The target was a nucleotidyltransferase domain-containing protein from Bacteroidota.

Target sequence: MLTFNHSGLLVPDNKIASTIQELENEFVSKIASIKRREIFEAYVKYNEDFKKVCNLDKLHQWIDGSYVTKKINPGDIDLLTFVDNSIVSQLGSKLDDFVYPKSELLYGVDAYIIEVYPENHPNNFRYRGDVAYWLDRFTKTRRIRGNKLSKGFLEIKS

Starting antibody Fv, with heavy (HC) and light (LC) chains each numbered sequentially: VH: EVQLVQSGAEVKKPGASVKVSCKASGYTFTDYLMHWVRQAPGQGLEWIGYIIPEDGGTTYRRKFQGRVTMTADTSTSTVYMELSSLRSEDTAVYYCARAKDYEFYFAYWGQGTLVTVSS VL: DVQVTQSPSSLSASVGDRVTITCRSSQSISKKYADEDLSWYLHKPGKAPQLLIYEASIRASGVPDRFSGSGSGTDFTLTISSLQPEDFATYYCQQSSPRSWTFGQGTKVEIK

Backbone model:
Amino acid sequence: MLTFNHSGLLVPDNKIASTIQELENEFVSKIASIKRREIFEAYVKYNEDFKKVCNLDKLHQWIDGSYVTKKINPGDIDLLTFVDNSIVSQLGSKLDDFVYPKSELLYGVDAYIIEVYPENHPNNFRYRGDVAYWLDRFTKTRRIRGNKLSKGFLEIKS
Amino acid sequence: EVQLVQSGAEVKKPGASVKVSCKASGYTFTDYLMHWVRQAPGQGLEWIGYIIPEDGGTTYRRKFQGRVTMTADTSTSTVYMELSSLRSEDTAVYYCARAKDYEFYFAYWGQGTLVTVSS
Amino acid sequence: DVQVTQSPSSLSASVGDRVTITCRSSQSISKKYADEDLSWYLHKPGKAPQLLIYEASIRASGVPDRFSGSGSGTDFTLTISSLQPEDFATYYCQQSSPRSWTFGQGTKVEIK
Repeated sequence: MLTFNHSGLLVPDNKIASTIQELENEFVSKIASIKRREIFEAYVKYNEDFKKVCNLDKLHQWIDGSYVTKKINPGDIDLLTFVDNSIVSQLGSKLDDFVYPKSELLYGVDAYIIEVYPENHPNNFRYRGDVAYWLDRFTKTRRIRGNKLSKGFLEIKS
Repeated sequence: EVQLVQSGAEVKKPGASVKVSCKASGYTFTDYLMHWVRQAPGQGLEWIGYIIPEDGGTTYRRKFQGRVTMTADTSTSTVYMELSSLRSEDTAVYYCARAKDYEFYFAYWGQGTLVTVSS
Repeated sequence: DVQVTQSPSSLSASVGDRVTITCRSSQSISKKYADEDLSWYLHKPGKAPQLLIYEASIRASGVPDRFSGSGSGTDFTLTISSLQPEDFATYYCQQSSPRSWTFGQGTKVEIK
């Protein structure tokens, strides 16, 4: 289902449509690591709490970092959650628990929020700028031995 | 070679508006954001905002929201920044600057345009 | 918005001196990418700013190797290992985020 290159990175070098079931199967069940199971369970708890606070049935997320590679023991899971700008405005600091640095302290999740402005909204270009920023970051590794490697990341709508 | 060439110096009275141009060459104009940055005498560099030339979308620093308007003319590869309701503290050198792709640092700068606001 | 504070605001130095300028941001946009969003510029009166360092530590093309950048997270440093006559200028750090491009207040390096 998911494809990796010789460096253990997802391919193609873009967002890859996936599911929570595929995330668990490919990165928890197929990789012998107690740490990966612990991180996955924290991610599930994070999502449940997030949904409750926002009164949402589903979340739209991008999952990145060493967790979605062949690395045996990643330290955390990196993610973005797309949230309508009206919800972000309404909740304000109630969302602080769900973003870095508090999300890492409370859940072990390196998390960020993209505020979604619909296409006809006067601030839609802010959303497009945010998407461009994170797309650039999530399609490349950090610099390793002077180089950044291209890679994919997961898109999950759960 | 990437070049950003700005319009000449302007002298304005308080309450007026100024429109500064930035003509781009040496790259595909619609592929990159264009930023504006200013420096008032004795002050540091201050980011004003950017425009997306492809569709005219803009983002302005809160301090300038409501006073600044950026536009782009793709037929001439030119960006404009208009600042209205001028005050003496708007006296500054105004720069256009281009970041490289999605990397958010300013690799290319215009030569600057001095705007003087005096009574 | 992210706030960026430089230290010192000014300094006096002689040709050949080692100079260190620090930059602290009020928050990191991302634990993983904070370094990638930090850059340093040189600015002389009457000239456009010049990019010196990007991604906290990478010299821009044509920048002499006496300039180096270091740091991570919220704390960053520009070092000039041996000042030259052309290095007397004002230096700025800048942190970018999806919605904010913030310069430090500048550090003026003057001849002693």

Every structure and binding outcome described here was predicted by computation, and none was measured.

Predicted binding to the target under LC Y33I and LC D37N was impaired relative to the starting design, the initial baseline. In CDR-L1, LC Y33 had lain against target W134 and R137 and hydrogen-bonded to target D64 and the R137 backbone. LC D37 had formed a salt bridge with target R137 and a hydrogen bond with target Y133. The mutant could not be placed reliably on the target. Losing the aromatic ring, the negative charge or both may have been responsible.

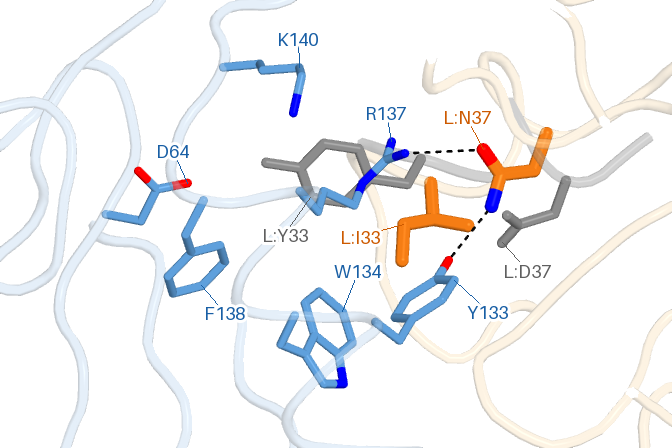
LC Y33I and LC D37N near target D64, Y133, W134 and R137, with old side chains in gray, new ones in orange and target residues in blue. Throughout, dashed lines are the polar contacts of just the one model drawn; a bond that most other predictions lack is treated as absent in the text.

Computationally, the binder carrying HC T58P bound unfavorably compared with the baseline. HC T58, in CDR-H2, had only grazed target F125, and the mutant's binding geometry was uncertain. Proline restricts the backbone, but so marginal a contact did not explain the result.

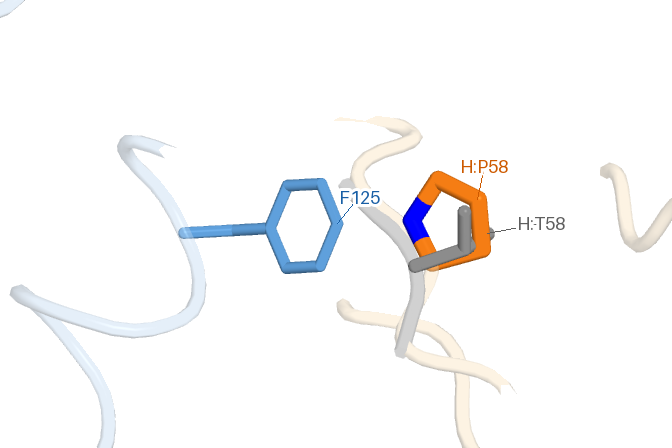
HC T58P beside target F125, with the mutant laid onto the baseline pose.

With LC D37G, the binder was predicted to hold the target more loosely than the baseline did. Glycine removed the side chain that had packed against and hydrogen-bonded to target Y133 and paired with target R137. No dependable pose emerged. Those contacts may have mattered in this baseline, or glycine may have made CDR-L1 too flexible.

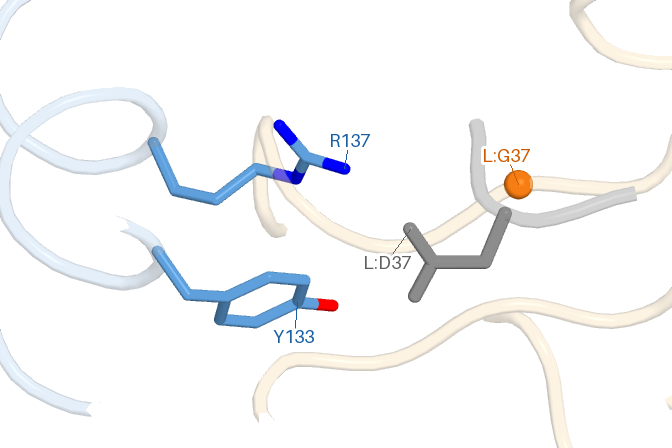
LC D37G near target Y133 and R137, overlaid on the baseline pose.

The binder with LC K31V was a weaker predicted hit than the baseline. LC K31, in CDR-L1, had rested against target Y100 and formed a salt bridge with target E104. The mutant's placement was unresolved, but a short, neutral valine probably lacked the reach and charge to do both jobs.

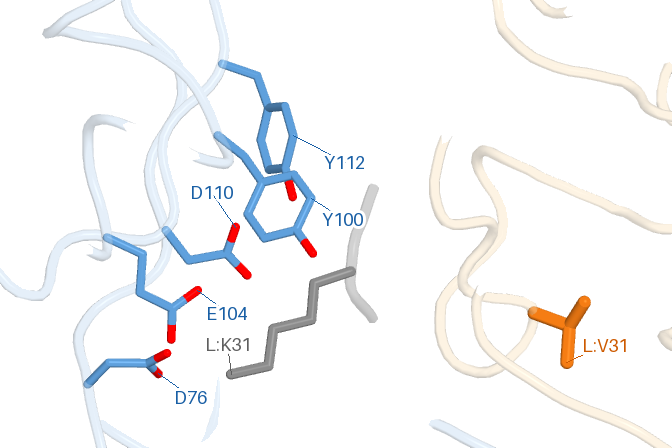
LC K31V near target D76, Y100, E104 and D110, overlaid on the baseline pose.

HC T58V and LC P98I were evaluated together, and the mutant was predicted to bind more weakly than the baseline. HC T58 had only brushed target F125, whereas LC P98, in CDR-L3, had sat against target D130 and Y133. The new contacts could not be read with confidence. Replacing the compact proline ring may have disturbed that fit, although neither substitution was tested alone.

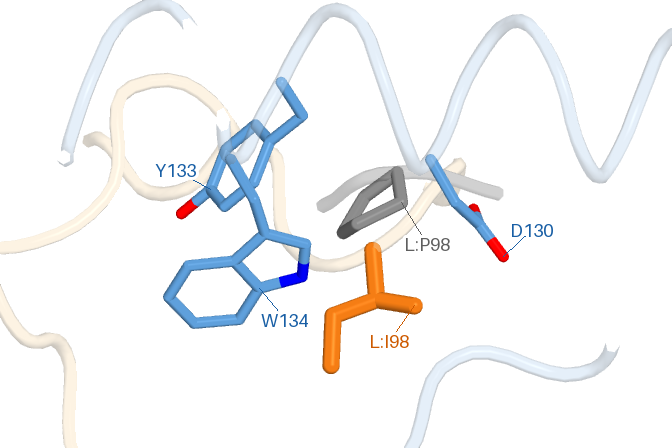
LC P98I near target D130, Y133 and W134, overlaid on the baseline pose.

Modelled binding under HC Y50H and LC Y33V was impaired relative to the baseline. HC Y50, in CDR-H2, had made glancing contact with target F125 and G129. Valine at LC 33 lacked the ring that had met target W134 and R137 and the hydroxyl suited to target D64. That loss was a plausible cause, but without a trustworthy pose or separate mutants it could not be distinguished from an effect of the histidine.

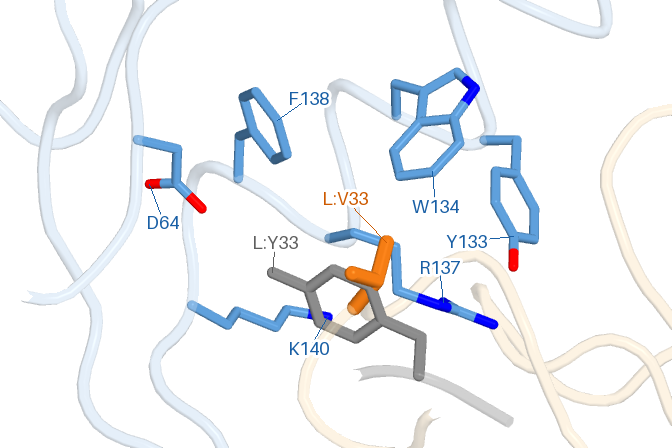
LC Y33V near target D64, W134 and R137, overlaid on the baseline pose.

Computationally, the binder carrying HC D101R and LC I29L bound favorably compared with the baseline, and both substitutions were carried forward. Neither aspartate nor arginine at HC 101, in CDR-H3, touched the target consistently. In CDR-L1, LC I29 had skimmed target Y112 and Y133, and leucine skimmed only Y112. Nearby, LC K31 gained a salt bridge with target D76 and packing against target D110, while LC S30 lost its hydrogen bond to target Y112 and LC E36 its salt bridge with target R137. The benefit may have come indirectly from a resettled CDR-L1, and could not be assigned to either substitution.

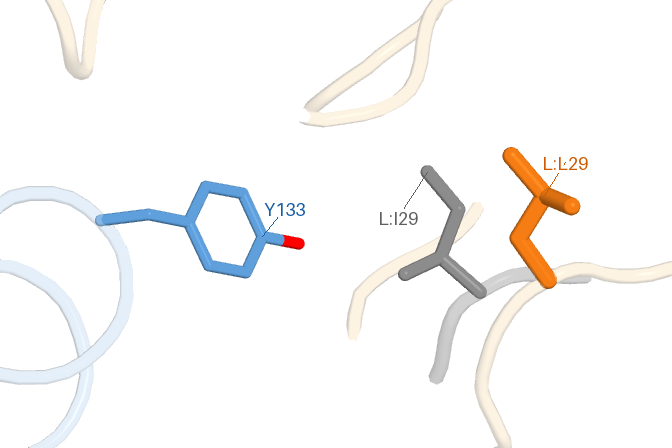
LC I29L beside target Y133.

With HC Y102K and LC D37W, the binder was predicted to hold the target far more loosely than the new baseline did. HC Y102, in CDR-H3, had leaned on target D136 and made a backbone hydrogen bond with target R137. LC D37 had still engaged target Y133 and R137. The mutant found no convincing pose. Tryptophan may have crowded the aspartate's site as well as removing its charge, though the lysine could also have contributed.

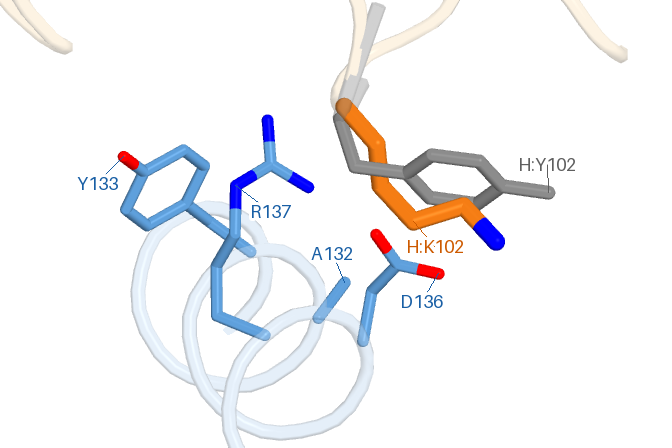
HC Y102K near target A132, Y133, D136 and R137.

The binder with LC P98Y was a far weaker predicted hit than the baseline. Proline had fitted against target Y133, and no reliable arrangement was obtained with tyrosine. This single substitution, consistent with the earlier mutant containing isoleucine, suggested that the position needed proline's small size or its constraint on the CDR-L3 backbone.

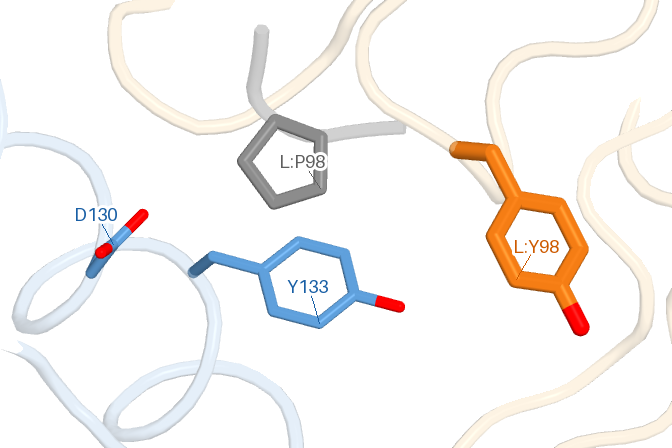
LC P98Y near target D130 and Y133, overlaid on the baseline pose.

HC Y102L was evaluated and was predicted to bind about as strongly as the baseline. Leucine kept the packing against target D136 and added target A132, while the backbone hydrogen bond with target R137 disappeared. An aromatic ring therefore seemed unnecessary here. The baseline stayed unchanged.

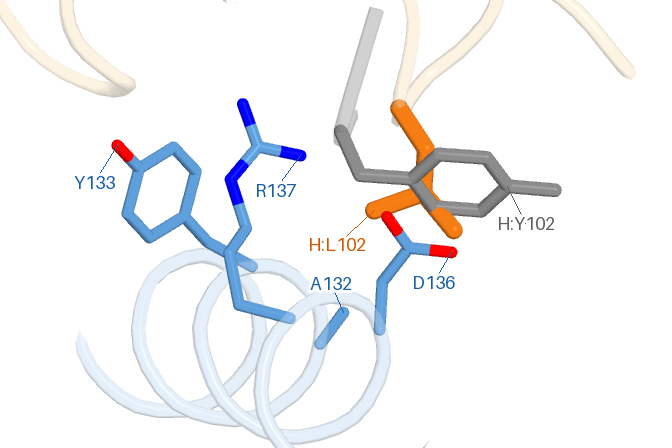
HC Y102L near target A132, D136 and R137.

Predicted binding under HC T58P, now made on the updated baseline, was essentially preserved, and the substitution was not kept. Proline made the same faint contact with target F125 as threonine. Its earlier penalty thus appeared to depend on the surrounding sequence, for reasons the contacts did not reveal.

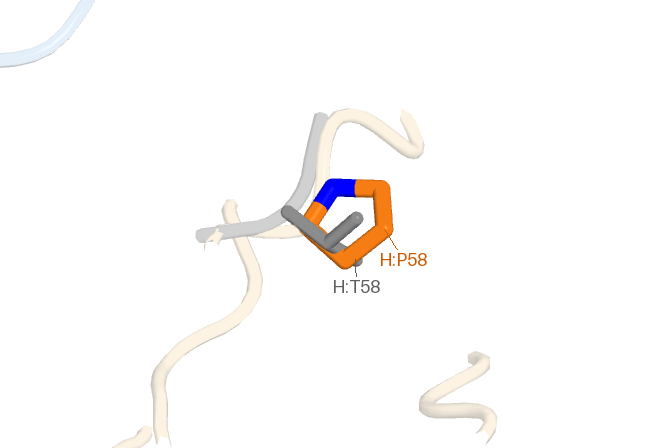
HC T58P, with the baseline binder laid onto the mutant's pose.

Computationally, the binder carrying HC T59V and LC K31H bound unfavorably compared with the baseline. In CDR-H2, valine turned a light touch on target F125 into real packing. LC K31 had formed salt bridges with target D76 and E104, lain against target Y100, E104 and D110, and made a backbone hydrogen bond with target Y112, whereas histidine only rested against Y112. Elsewhere, LC Y33 gained a hydrogen bond to target D64, but packing was lost between HC F104 and target R137 and between LC S30 and target Y112. A shorter, mostly neutral histidine probably suited the acidic patch poorly, although its effect was not isolated.

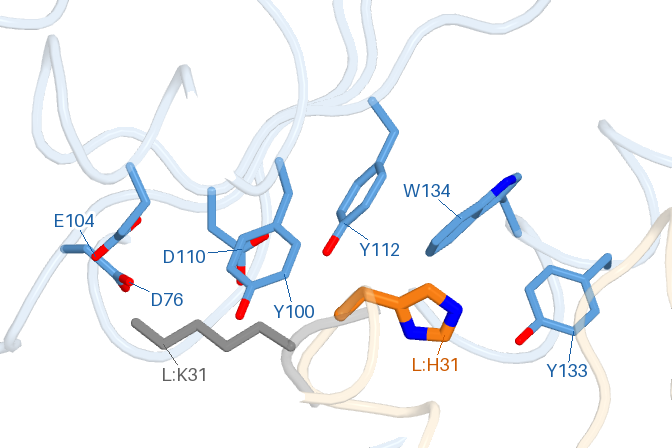
LC K31H among target D76, Y100, E104, D110 and Y112.

With LC S28M, the binder was predicted to hold the target more tightly, and this mutant became the baseline. The CDR-L1 serine had scarcely reached target Y100, whereas methionine packed against it. A long, flexible, nonpolar side chain is well suited to covering an aromatic ring, and with no other contacts changing, this was the likely source of the gain.

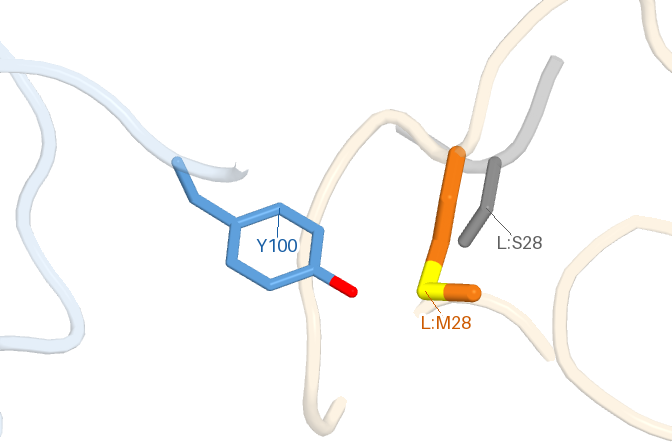
LC S28M beside target Y100.

The binder with HC G57E and LC K31F was a weaker predicted hit than the baseline. HC G57, in CDR-H2, had hardly touched target F125, and glutamate formed a salt bridge with target R128. Phenylalanine at LC 31 kept the packing against target Y100 and the backbone hydrogen bond with target Y112, but gave up the salt bridges with target D76 and E104 and the contact with target D110. LC K32 also lost a salt bridge with target D76, while LC E36 gained packing and a salt bridge with target R137. The new ion pairs apparently did not make up for those lost at the acidic patch.

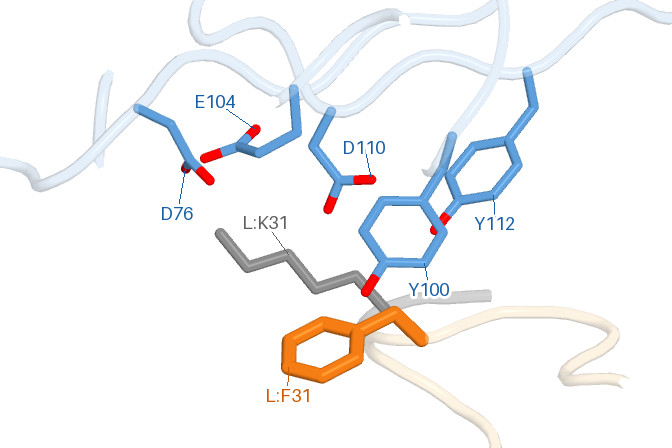
LC K31F among target D76, Y100, E104, D110 and Y112.

LC Y33P and LC D37N were evaluated together, and the mutant was predicted to bind far more weakly than the baseline. LC Y33 had packed against target W134 and R137, and LC D37 had held target Y133 and R137. The complex could not be modelled with confidence. As in the first mutant, both of these partners of target R137 were replaced at once, and proline may additionally have distorted the loop.

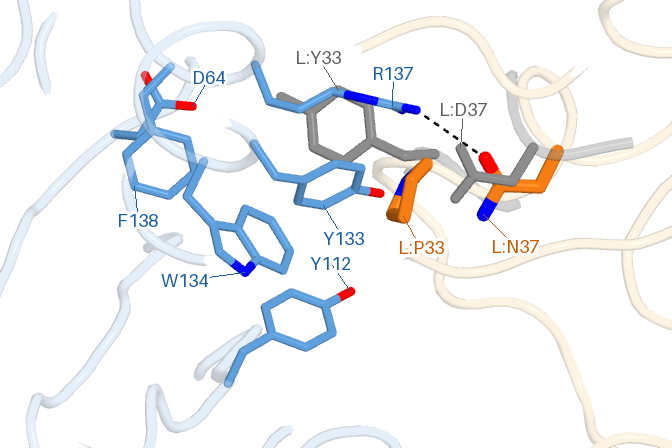
LC Y33P and LC D37N near target Y112, Y133, W134 and R137.

Predicted binding under HC A99M and HC Y102G was improved, and both CDR-H3 substitutions entered the baseline. HC 99 had no consistent target contact as alanine or methionine. HC Y102 had lain against target D136, whereas glycine made a backbone hydrogen bond with target K148. The pose shifted, bringing HC R101 against target D136 and framework residue HC Q65 against target F125. HC R101 was no longer close to the like charge of target R128, although HC R62 now approached target R126. Salt bridges from HC D55 to target R128 and from LC K31 to target D76 were lost. Removing the tyrosine may have made room for HC R101, but methionine could also have reshaped the loop from within.

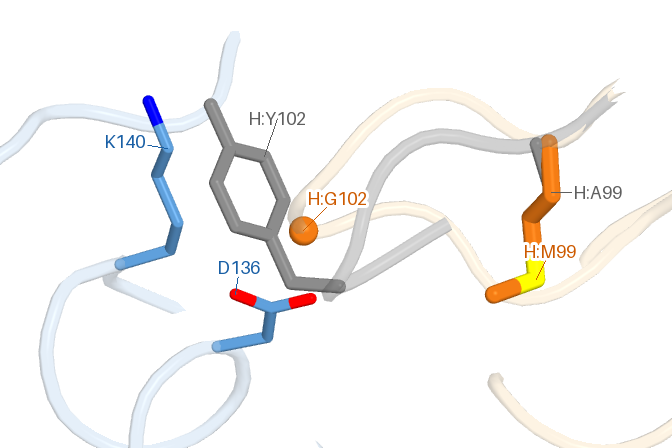
HC Y102G and HC A99M with target D136 and K140, the previous binder laid onto the new pose.

Computationally, the binder carrying LC D37A bound comparably to the baseline, which was retained. Alanine reduced the salt bridge with target R137 to a slight touch. Also lost were the packing of LC L29 against target Y112, that of LC S30 against target Y100, and a backbone hydrogen bond between LC K31 and target Y100. In this baseline LC D37 no longer engaged target Y133, which may explain why it seemed more dispensable than when glycine replaced it. Alanine would also loosen the backbone less.

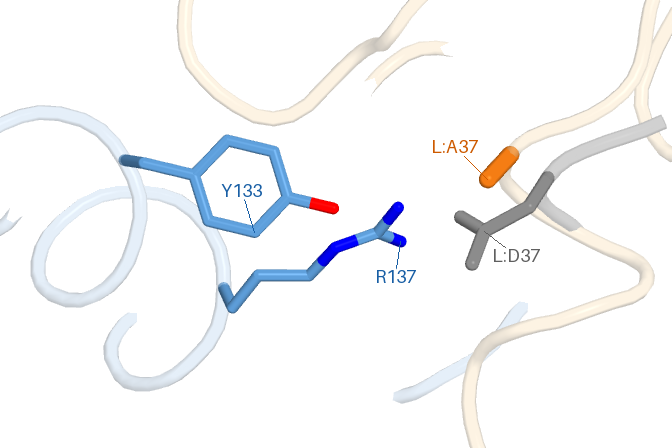
LC D37A near target Y133 and R137.

The best design of the series carried HC A99M, HC D101R, HC Y102G, LC S28M and LC I29L. Its interface was modelled with confidence, and its predicted binding was far better than that of the starting design.

Final sequence: VH: EVQLVQSGAEVKKPGASVKVSCKASGYTFTDYLMHWVRQAPGQGLEWIGYIIPEDGGTTYRRKFQGRVTMTADTSTSTVYMELSSLRSEDTAVYYCARMKRGEFYFAYWGQGTLVTVSS VL: DVQVTQSPSSLSASVGDRVTITCRSSQMLSKKYADEDLSWYLHKPGKAPQLLIYEASIRASGVPDRFSGSGSGTDFTLTISSLQPEDFATYYCQQSSPRSWTFGQGTKVEIK

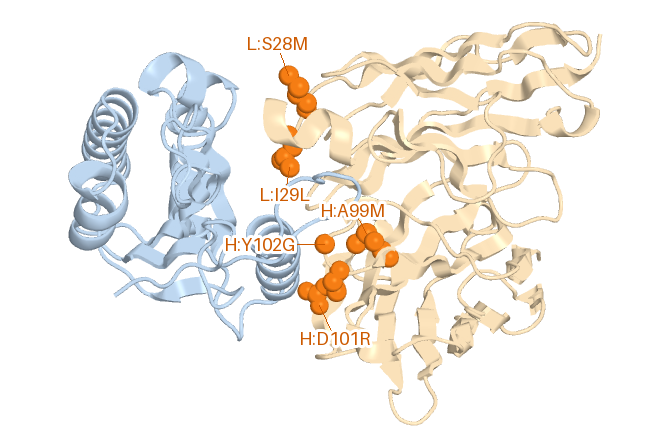
The whole final complex, with the target in pale blue, the binder in pale orange and side chains that differ from the start as orange spheres.

Overall, the predictions favored a binder whose CDR-L1 covered the target's aromatic residues. That meant a long nonpolar side chain at LC 28 against target Y100, and tyrosine at LC 33 against target Y112, W134 and R137, although that tyrosine was only ever replaced alongside another residue. Lysine was preferred at LC 31, where it could lie along target Y100 and, in the earlier poses, reach the acidic patch. In CDR-L3, a compact proline at LC 98 suited target Y133. In CDR-H3, the favored combination was methionine at HC 99, arginine at HC 101 paired with target D136, and glycine at HC 102, with their separate contributions unresolved.

Several positions that were never varied also carried the final modelled interface. HC F104 lay against target Y133 and R137, while HC E103, LC E36 and LC E55 met the basic cluster of target R137, R143 and K148. LC K32 paired with target D78, and LC R99 with target E115 and D130.

The predictions argued against uncharged replacements at LC 31, larger side chains at LC 98 and, less certainly, loss of the ring at LC 33. Changes at HC 58 offered no benefit. Aspartate remained the safest choice at LC 37: alanine was tolerated in the final background, but every mutant containing glycine, asparagine or tryptophan there was predicted to bind less well.